# Mutating an antibody against a restriction-modification protein

The starting design was an antibody Fv set against a mostly helical surface of its target, a type I restriction-modification system subunit M N-terminal domain-containing protein from Micrococcales. All structures and binding outcomes here were computed, not measured.

Target sequence: MPSKPGANFIWSIANLLRGPYKPKEYGDVVLPMTILRRLDCVLAATKDAVLSEQKRSGDRTAKDLLDVKLRKAAKYSFYNTSPYTLPSLTGDSANIKANLLSYVDGFSDNVRDVFTRFGFEEQVQRLEEANALYLVVQESHRPSPTTREHGVRGRPPGDRRY

Starting design: VH: QVQLVQSGAEVKKPGSSVKVSCKASGGSSSFSRNIYSWVRQAPGQGLEWMGGIFLLLDETNYAQKFQGRVTITADESTSTAYMELSSLRSEDTAVYYCARLTFSGAFDVWGQGTTVTVSS VL: DIQMTQSPSSVSTSVGDRVTITCRASQDISKMLAWYQQKPGKAPKLLIYDASNLESGVPSRFSGSGSGTDFTLTISTLQPEDFATYYCQQSRNEYLTFGGGTKVDIK

Computed backbone of the complex, before any changes:
Amino acid sequence: MPSKPGANFIWSIANLLRGPYKPKEYGDVVLPMTILRRLDCVLAATKDAVLSEQKRSGDRTAKDLLDVKLRKAAKYSFYNTSPYTLPSLTGDSANIKANLLSYVDGFSDNVRDVFTRFGFEEQVQRLEEANALYLVVQESHRPSPTTREHGVRGRPPGDRRY
Amino acid sequence: QVQLVQSGAEVKKPGSSVKVSCKASGGSSSFSRNIYSWVRQAPGQGLEWMGGIFLLLDETNYAQKFQGRVTITADESTSTAYMELSSLRSEDTAVYYCARLTFSGAFDVWGQGTTVTVSS
Amino acid sequence: DIQMTQSPSSVSTSVGDRVTITCRASQDISKMLAWYQQKPGKAPKLLIYDASNLESGVPSRFSGSGSGTDFTLTISTLQPEDFATYYCQQSRNEYLTFGGGTKVDIK
């Protein structure tokens, strides 16, 4: 059964980290997973348009122009060109690490920078070694968004001052 | 280290509202990455959690007792959280604290408290 | 809501004594419990998080134990600055609750 959004999601993730993580390290997982969940939710309505534009233009268009086209298709200053969504990642438990990292690689550069600054790939590896990665991704399924999620159209979630 | 500085004491009449501010300063993490909560303490009584805000997700959470009377907001540009309590009664007389909630579920930083007195 | 019951409500004790305060949750909260110290006119101060982890800067004479529903705060050798009121607090779910407090007074 999916958890309610917000504080319950955070505590659900923190509970999965008890044991393999010390409490002072919880933010290293909770923050990037929270950002990832919000990005997946915010981008959902325009994802198909972005994937169509990537298919139409991707190999034939200079990087800078393609970026402009993808932002226009997404209707945000950021996008994701991966065919994965957070829910779809749990469909292939054997390859969860590779698929999650591929999903993160599908973000525009400004969003990928956020995950690099959190050291997200290192945390994904650590979670896999602790046999917790699948459960953490499973807990990160998209909730009903808040009324303010569209107010970040000009800035990716998590890009505040970092 | 993060410091939380609250607005000054308030004297209010029953039926009115009060809005208390909590300004965060210092520390290594951005204001929006933290969870800020409000906890009150009536004279001679214990601590009572009222609710909190996680600005990164623009999400608020309220104790059931205060649902409908409390509004918690925040302004990232000023690093300030706010708590507004409406329809005040004499039993709302208390010290109101803001506090930072860690992901382990503990309040590791507290404001100095704001005394709100509700009297006719 | 998860009810937190502290006992005793107060204790009279002397410097050097061992003090034990208990906290009981109305349902299983795993180790999702914190302990606070509060002196009159001051904000609470975090002592223990996640049931047994000492907050930075808190003296080692403070310790916490327990899991599930029963938790204990212990002050091994009470010092003059430890006379205060102590609170437990649970975070098992999104609705945080505090115990009623335990006042530790000089005998």

Numbering runs sequentially along each chain, without an antibody scheme. Heavy-chain F103, in CDR-H3, lay against target I10, Y26, G27, V30 and L31, while heavy-chain I35 and L101 and light-chain S91 met target W11. CDR-H2 covered target T34, I35 and R38, and light-chain D50 formed a salt bridge with target R18. Each mutant was built from and compared with the incumbent, the best design so far.

Mutant 1. Heavy-chain F54M with light-chain Y49F, D50T and E94K made the modelled interaction much weaker. No reliable pose emerged. The mutations removed a ring from target I10 and T34 and the acid paired with target R18, and reversed a charge near target A7 and N8. Any of these might have hurt.

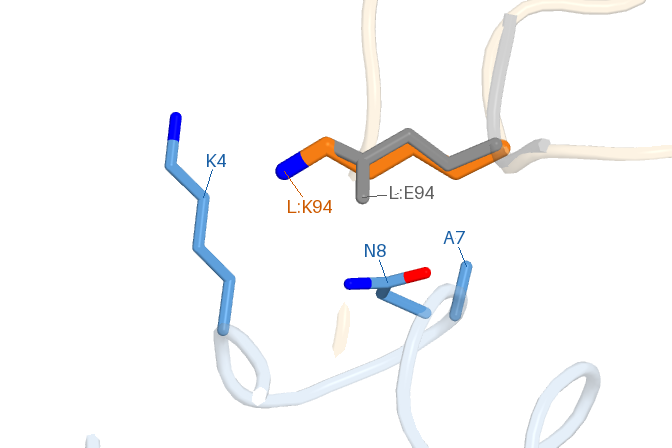
Light-chain E94K, laid onto the earlier pose near target K4, A7 and N8, with the old side chain gray, the new one orange and the target blue. The close-ups each come from a single predicted structure, whose polar contacts are dashed; the text goes by what most predictions agree on, which may be fewer bonds.

Mutant 2. With heavy-chain S29T, E59D and F103S, the modelled interaction weakened sharply. The antibody could not be placed with confidence. Shrinking F103 in its hydrophobic patch was the likeliest cause, although E59, beside target G6, was shortened too.

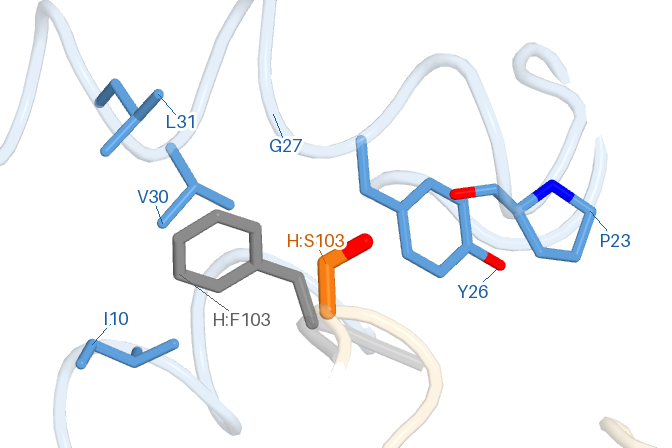
Heavy-chain F103S, laid onto the earlier pose among target I10, Y26, V30 and L31.

Mutant 3. Heavy-chain L101A and S104G plus light-chain S91T gave a weaker modelled interaction. A101 no longer reached target W11, and light-chain T91 kept its backbone hydrogen bond to that residue but lost the packing. The salt bridge to target R18 also disappeared. New contacts elsewhere apparently did not compensate.

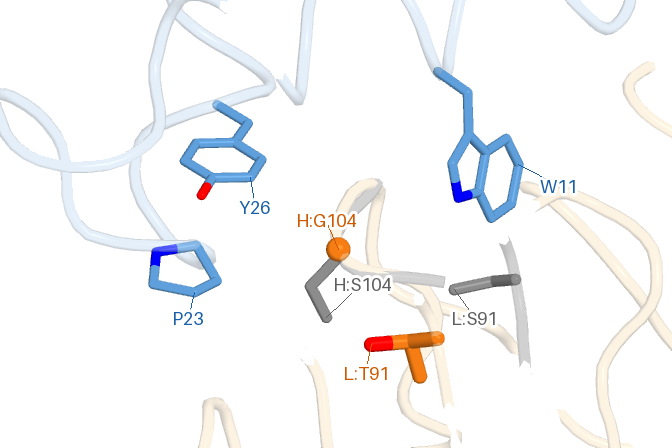
Heavy-chain S104G and light-chain S91T with target W11, P23 and Y26.

Mutant 4. Light-chain M32L left the modelled interaction about the same. This CDR-L1 leucine rested against target R18 as methionine had, suggesting that either greasy side chain could serve. The starting design stayed the incumbent.

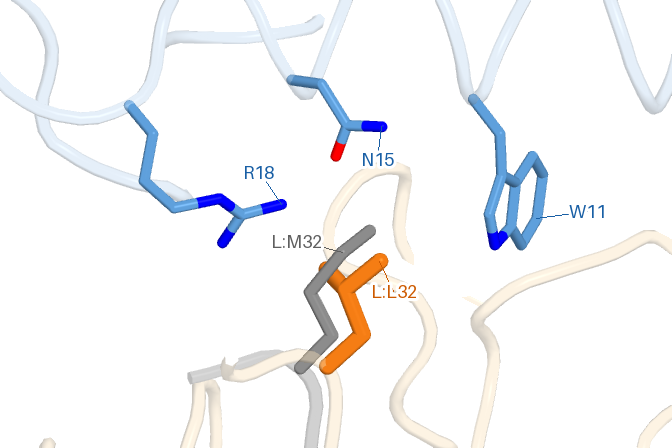
Light-chain M32L beside target W11, N15 and R18.

Mutant 5. Heavy-chain F103S alone made the modelled interaction far weaker. Again there was no dependable pose. A small polar serine presumably could not replace the ring's broad cover of target I10, Y26, G27, V30 and L31. This mutation was enough to account for mutant 2.

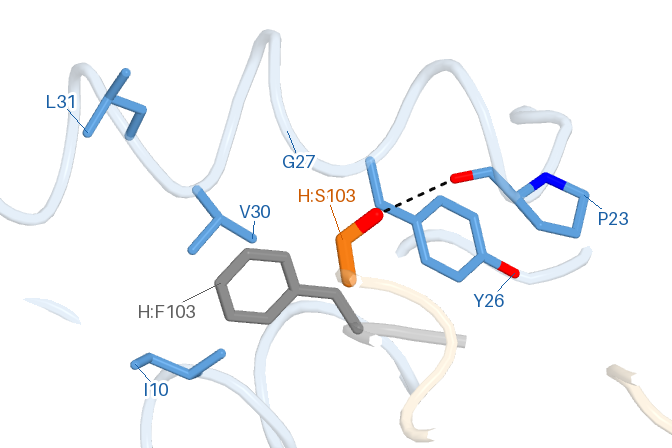
Heavy-chain F103S with target I10, Y26, G27, V30 and L31.

Mutant 6. Heavy-chain S30R, F54W and F103W with light-chain N93S produced no real change in the modelled interaction. W103 covered the same target residues as phenylalanine, so the patch seemed to accept a larger ring. W54 traded target T34 for W11, and R30 hydrogen-bonded to the backbone of target R161, though close to its like charge. Light-chain S91 lost its hold on target W11. Gains and losses may have cancelled, and nothing was kept.

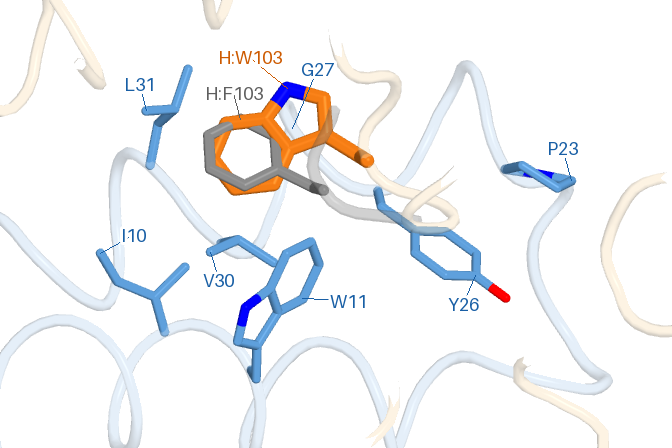
Heavy-chain F103W among target I10, W11, Y26, V30 and L31.

Mutant 7. Heavy-chain R33Y strengthened the modelled interaction. In CDR-H1, arginine had lain against target F118 and Y162. Tyrosine kept F118, gave up Y162, reached target L31 and hydrogen-bonded to the backbone of target G158. A ring probably suited these hydrophobic neighbours better than a charge. This became the incumbent.

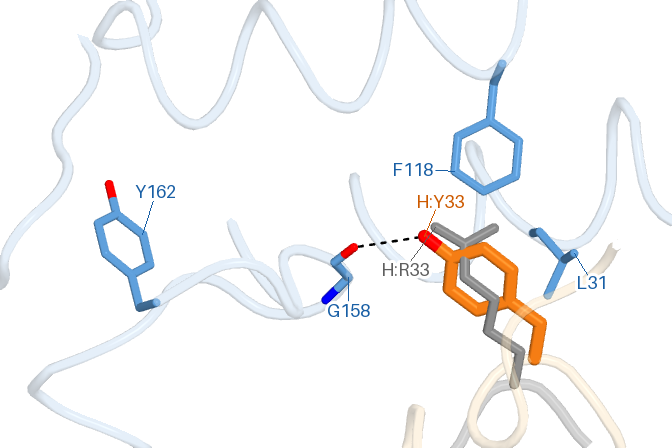
Heavy-chain R33Y with target L31, F118, G158 and Y162.

Mutant 8. The modelled interaction became much weaker with heavy-chain S29D, T102L and F103P plus light-chain M32L. No convincing pose was found. Proline removed the aromatic ring at 103 and would constrain the loop, making it the chief suspect, though it was not tested alone.

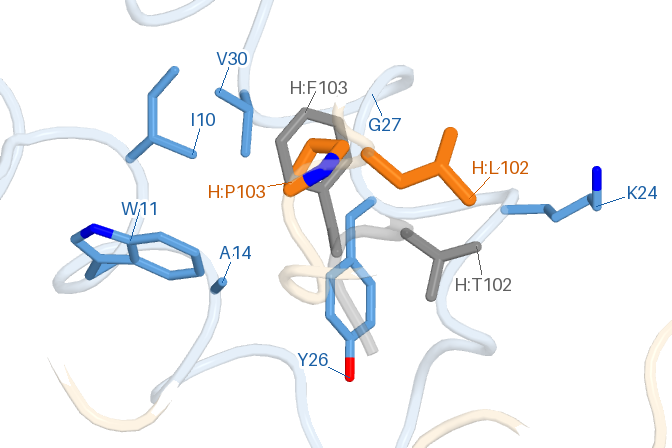
Heavy-chain F103P and T102L near target I10, W11, K24 and Y26.

Mutant 9. Heavy-chain E59I greatly weakened the modelled interaction. The CDR-H2 glutamate had only grazed target A7, whereas isoleucine packed against target G6. These contacts did not explain so large a loss, though a polar side chain may have suited this spot near the start of a helix.

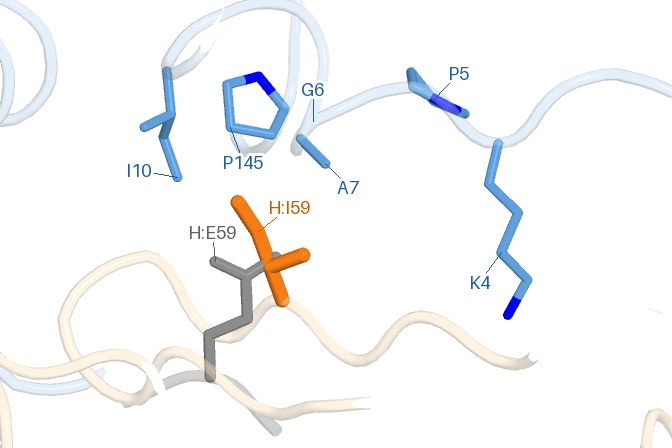
Heavy-chain E59I near target P5, G6, A7 and I10.

Mutant 10. Light-chain Y49Q made the modelled interaction stronger. This framework position touched target P23 before and after. Nearby, light-chain D50 gained a hydrogen bond to target Y26 and light-chain N53 reached P23, so the slimmer glutamine perhaps let its neighbours settle closer. The mutation was carried forward.

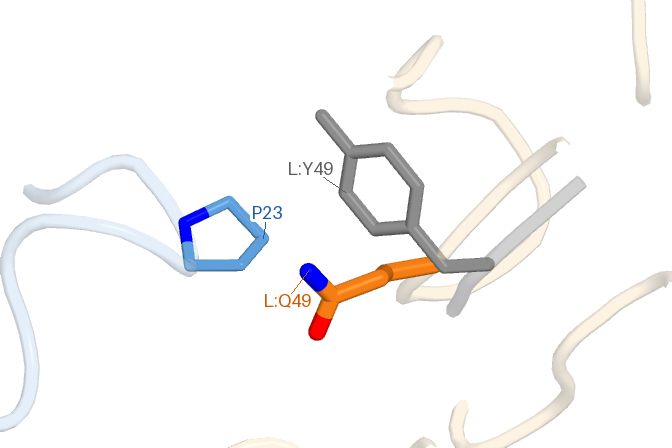
Light-chain Y49Q beside target P23.

Mutant 11. A weaker modelled interaction followed heavy-chain L56F. The CDR-H2 phenylalanine kept leucine's contacts with target T34 and I35, added target L31 and G158, and made a backbone hydrogen bond to target R38. The richer contacts left the loss unexplained.

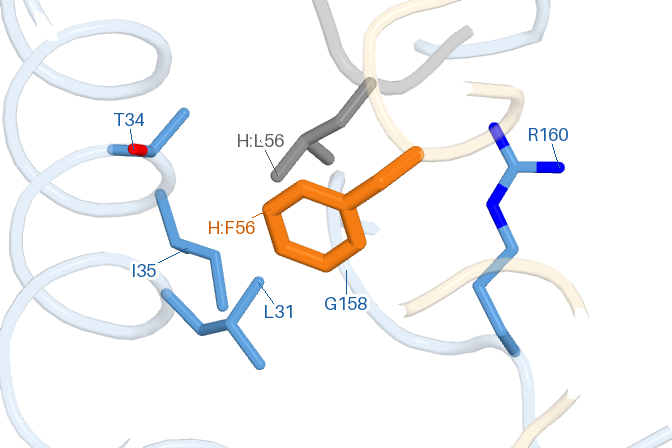
Heavy-chain L56F with target L31, T34, I35 and G158.

Mutant 12. Heavy-chain S28P made little difference to the modelled interaction. Serine and proline both merely brushed target Y162, as befitted a peripheral CDR-H1 position. The incumbent stood.

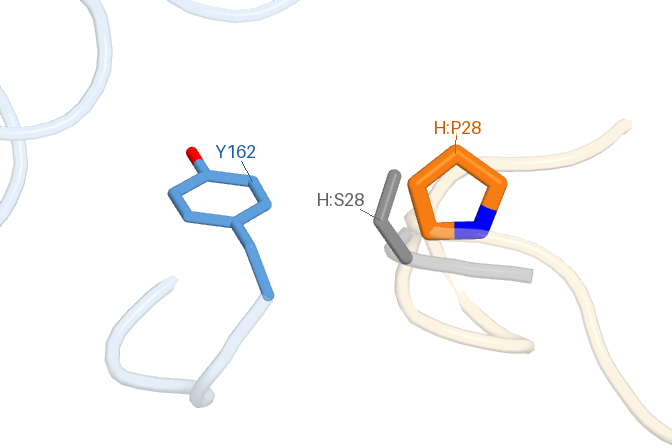
Heavy-chain S28P near target Y162.

Mutant 13. After heavy-chain S28G, T60A and S104A, the modelled interaction was essentially unchanged. G28 and A60 made no lasting target contact. A104 sat against target P23 and Y26 just as serine had, suggesting that the hydroxyl was dispensable. None was retained.

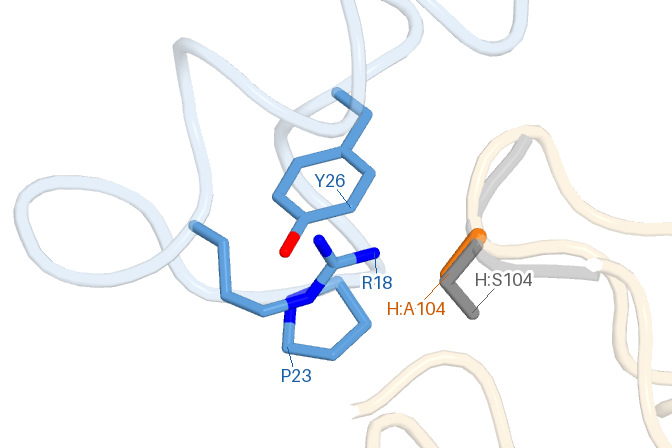
Heavy-chain S104A with target R18, P23 and Y26.

Mutant 14. Heavy-chain L56F, L57V, T60A and A106I together yielded a stronger modelled interaction. The pose shifted. F56 covered target L31, T34 and I35, while V57 left target T34 for P5 and G6, keeping I10. Heavy-chain F54 gained target A7 and W11. A60 hardly touched the target, and I106 had no stable contact. Since L56F had hurt alone, the smaller neighbouring valine may have made room for it, but no mutant isolated that effect. All four entered the incumbent.

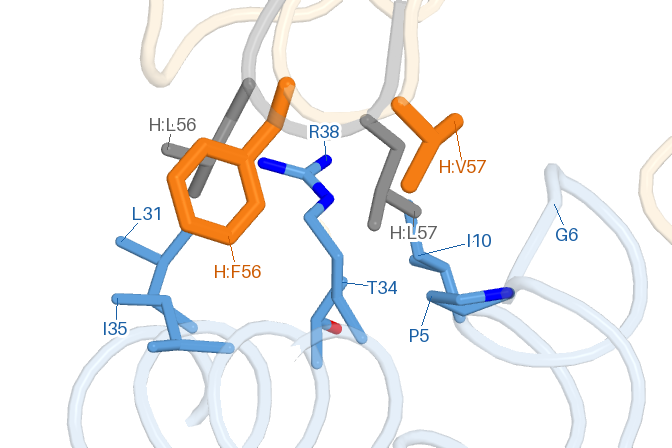
Heavy-chain L57V and L56F, with the old binder laid onto the new pose, by target P5, G6, I10, L31, T34 and I35.

Mutant 15. With heavy-chain E59L, the modelled interaction grew weaker. In the incumbent, glutamate hydrogen-bonded to the backbone of target A7 and touched target H150. Leucine did neither, though it still met target G6 and A7. The pose moved, and heavy-chain F56 lost target I35 and R38. Together with mutant 9, this suggested that a hydrophobic side chain was a poor substitute here.

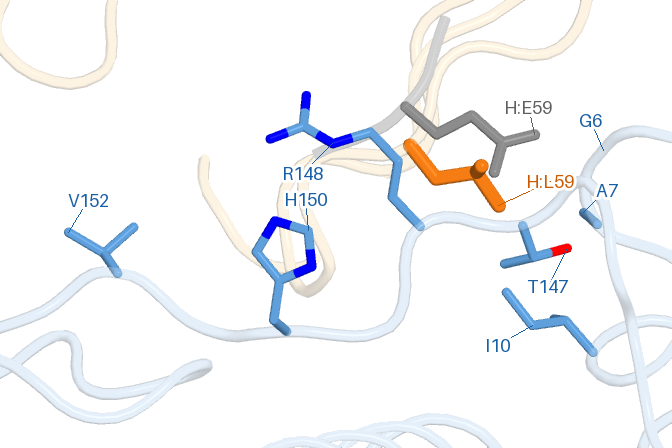
Heavy-chain E59L near target G6, A7 and H150.

Mutant 16. Heavy-chain S30R, T102L and S104A made the modelled interaction stronger. L102 packed against target P23, where threonine had only skimmed target W11, and heavy-chain I106 now reached P23 too. A104 stayed on target P23 and Y26 but lost a backbone hydrogen bond to target R18, while R30 made no persistent contact. Extra hydrophobic cover of P23 plausibly outweighed heavy-chain R100 approaching the like-charged target K24, though no single mutation could be credited. All three were kept.

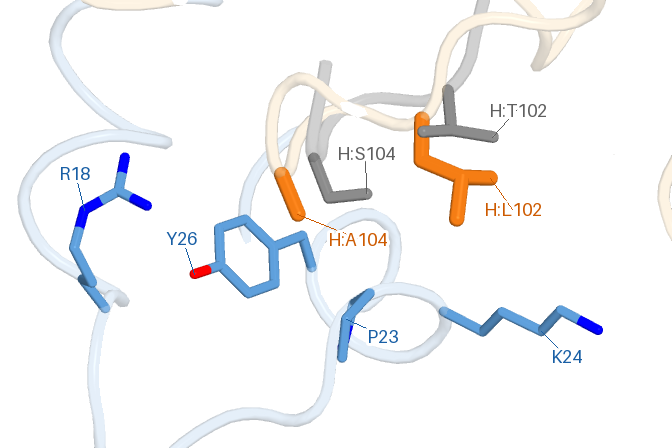
Heavy-chain S104A and T102L with target R18, P23, K24 and Y26.

Mutant 16 was the best design overall, with a confidently predicted interface and a modelled interaction far stronger than at the start. It carried heavy-chain S30R, R33Y, L56F, L57V, T60A, T102L, S104A and A106I, and light-chain Y49Q.

Final design: VH: QVQLVQSGAEVKKPGSSVKVSCKASGGSSRFSYNIYSWVRQAPGQGLEWMGGIFLFVDEANYAQKFQGRVTITADESTSTAYMELSSLRSEDTAVYYCARLLFAGIFDVWGQGTTVTVSS VL: DIQMTQSPSSVSTSVGDRVTITCRASQDISKMLAWYQQKPGKAPKLLIQDASNLESGVPSRFSGSGSGTDFTLTISTLQPEDFATYYCQQSRNEYLTFGGGTKVDIK

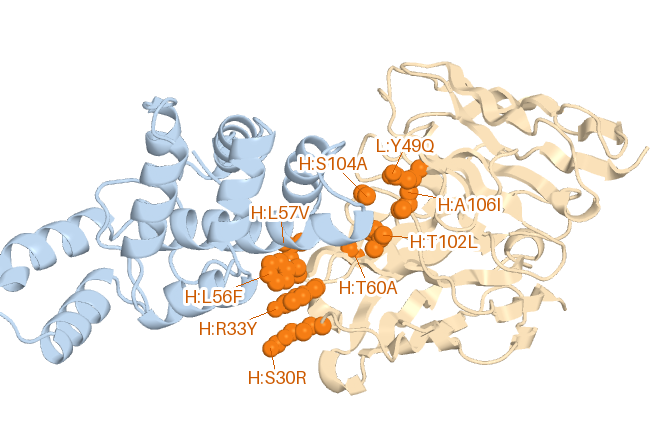
The final complex, with the target pale blue, the binder pale orange and side chains that differ from the start as orange spheres.

For this target, the predictions favored an aromatic ring at heavy-chain 103, filling the patch between target I10, Y26, G27, V30 and L31. Around it, they favored heavy-chain Y33 on target L31 and F118, and light-chain Q49 by target P23. The best design also covered P23 with hydrophobic side chains at heavy-chain 102, 104 and 106, met target W11 with heavy-chain F54 and L101 and the CDR-L3 backbone, and kept light-chain D50 paired with target R18, although these features were not tested singly.

The predictions argued against serine, and probably proline, at heavy-chain 103, and against replacing the glutamate at heavy-chain 59 with isoleucine or leucine. Phenylalanine at heavy-chain 56 was favored only in a combination that included valine at 57, so added contacts alone were no guarantee of a stronger modelled interaction.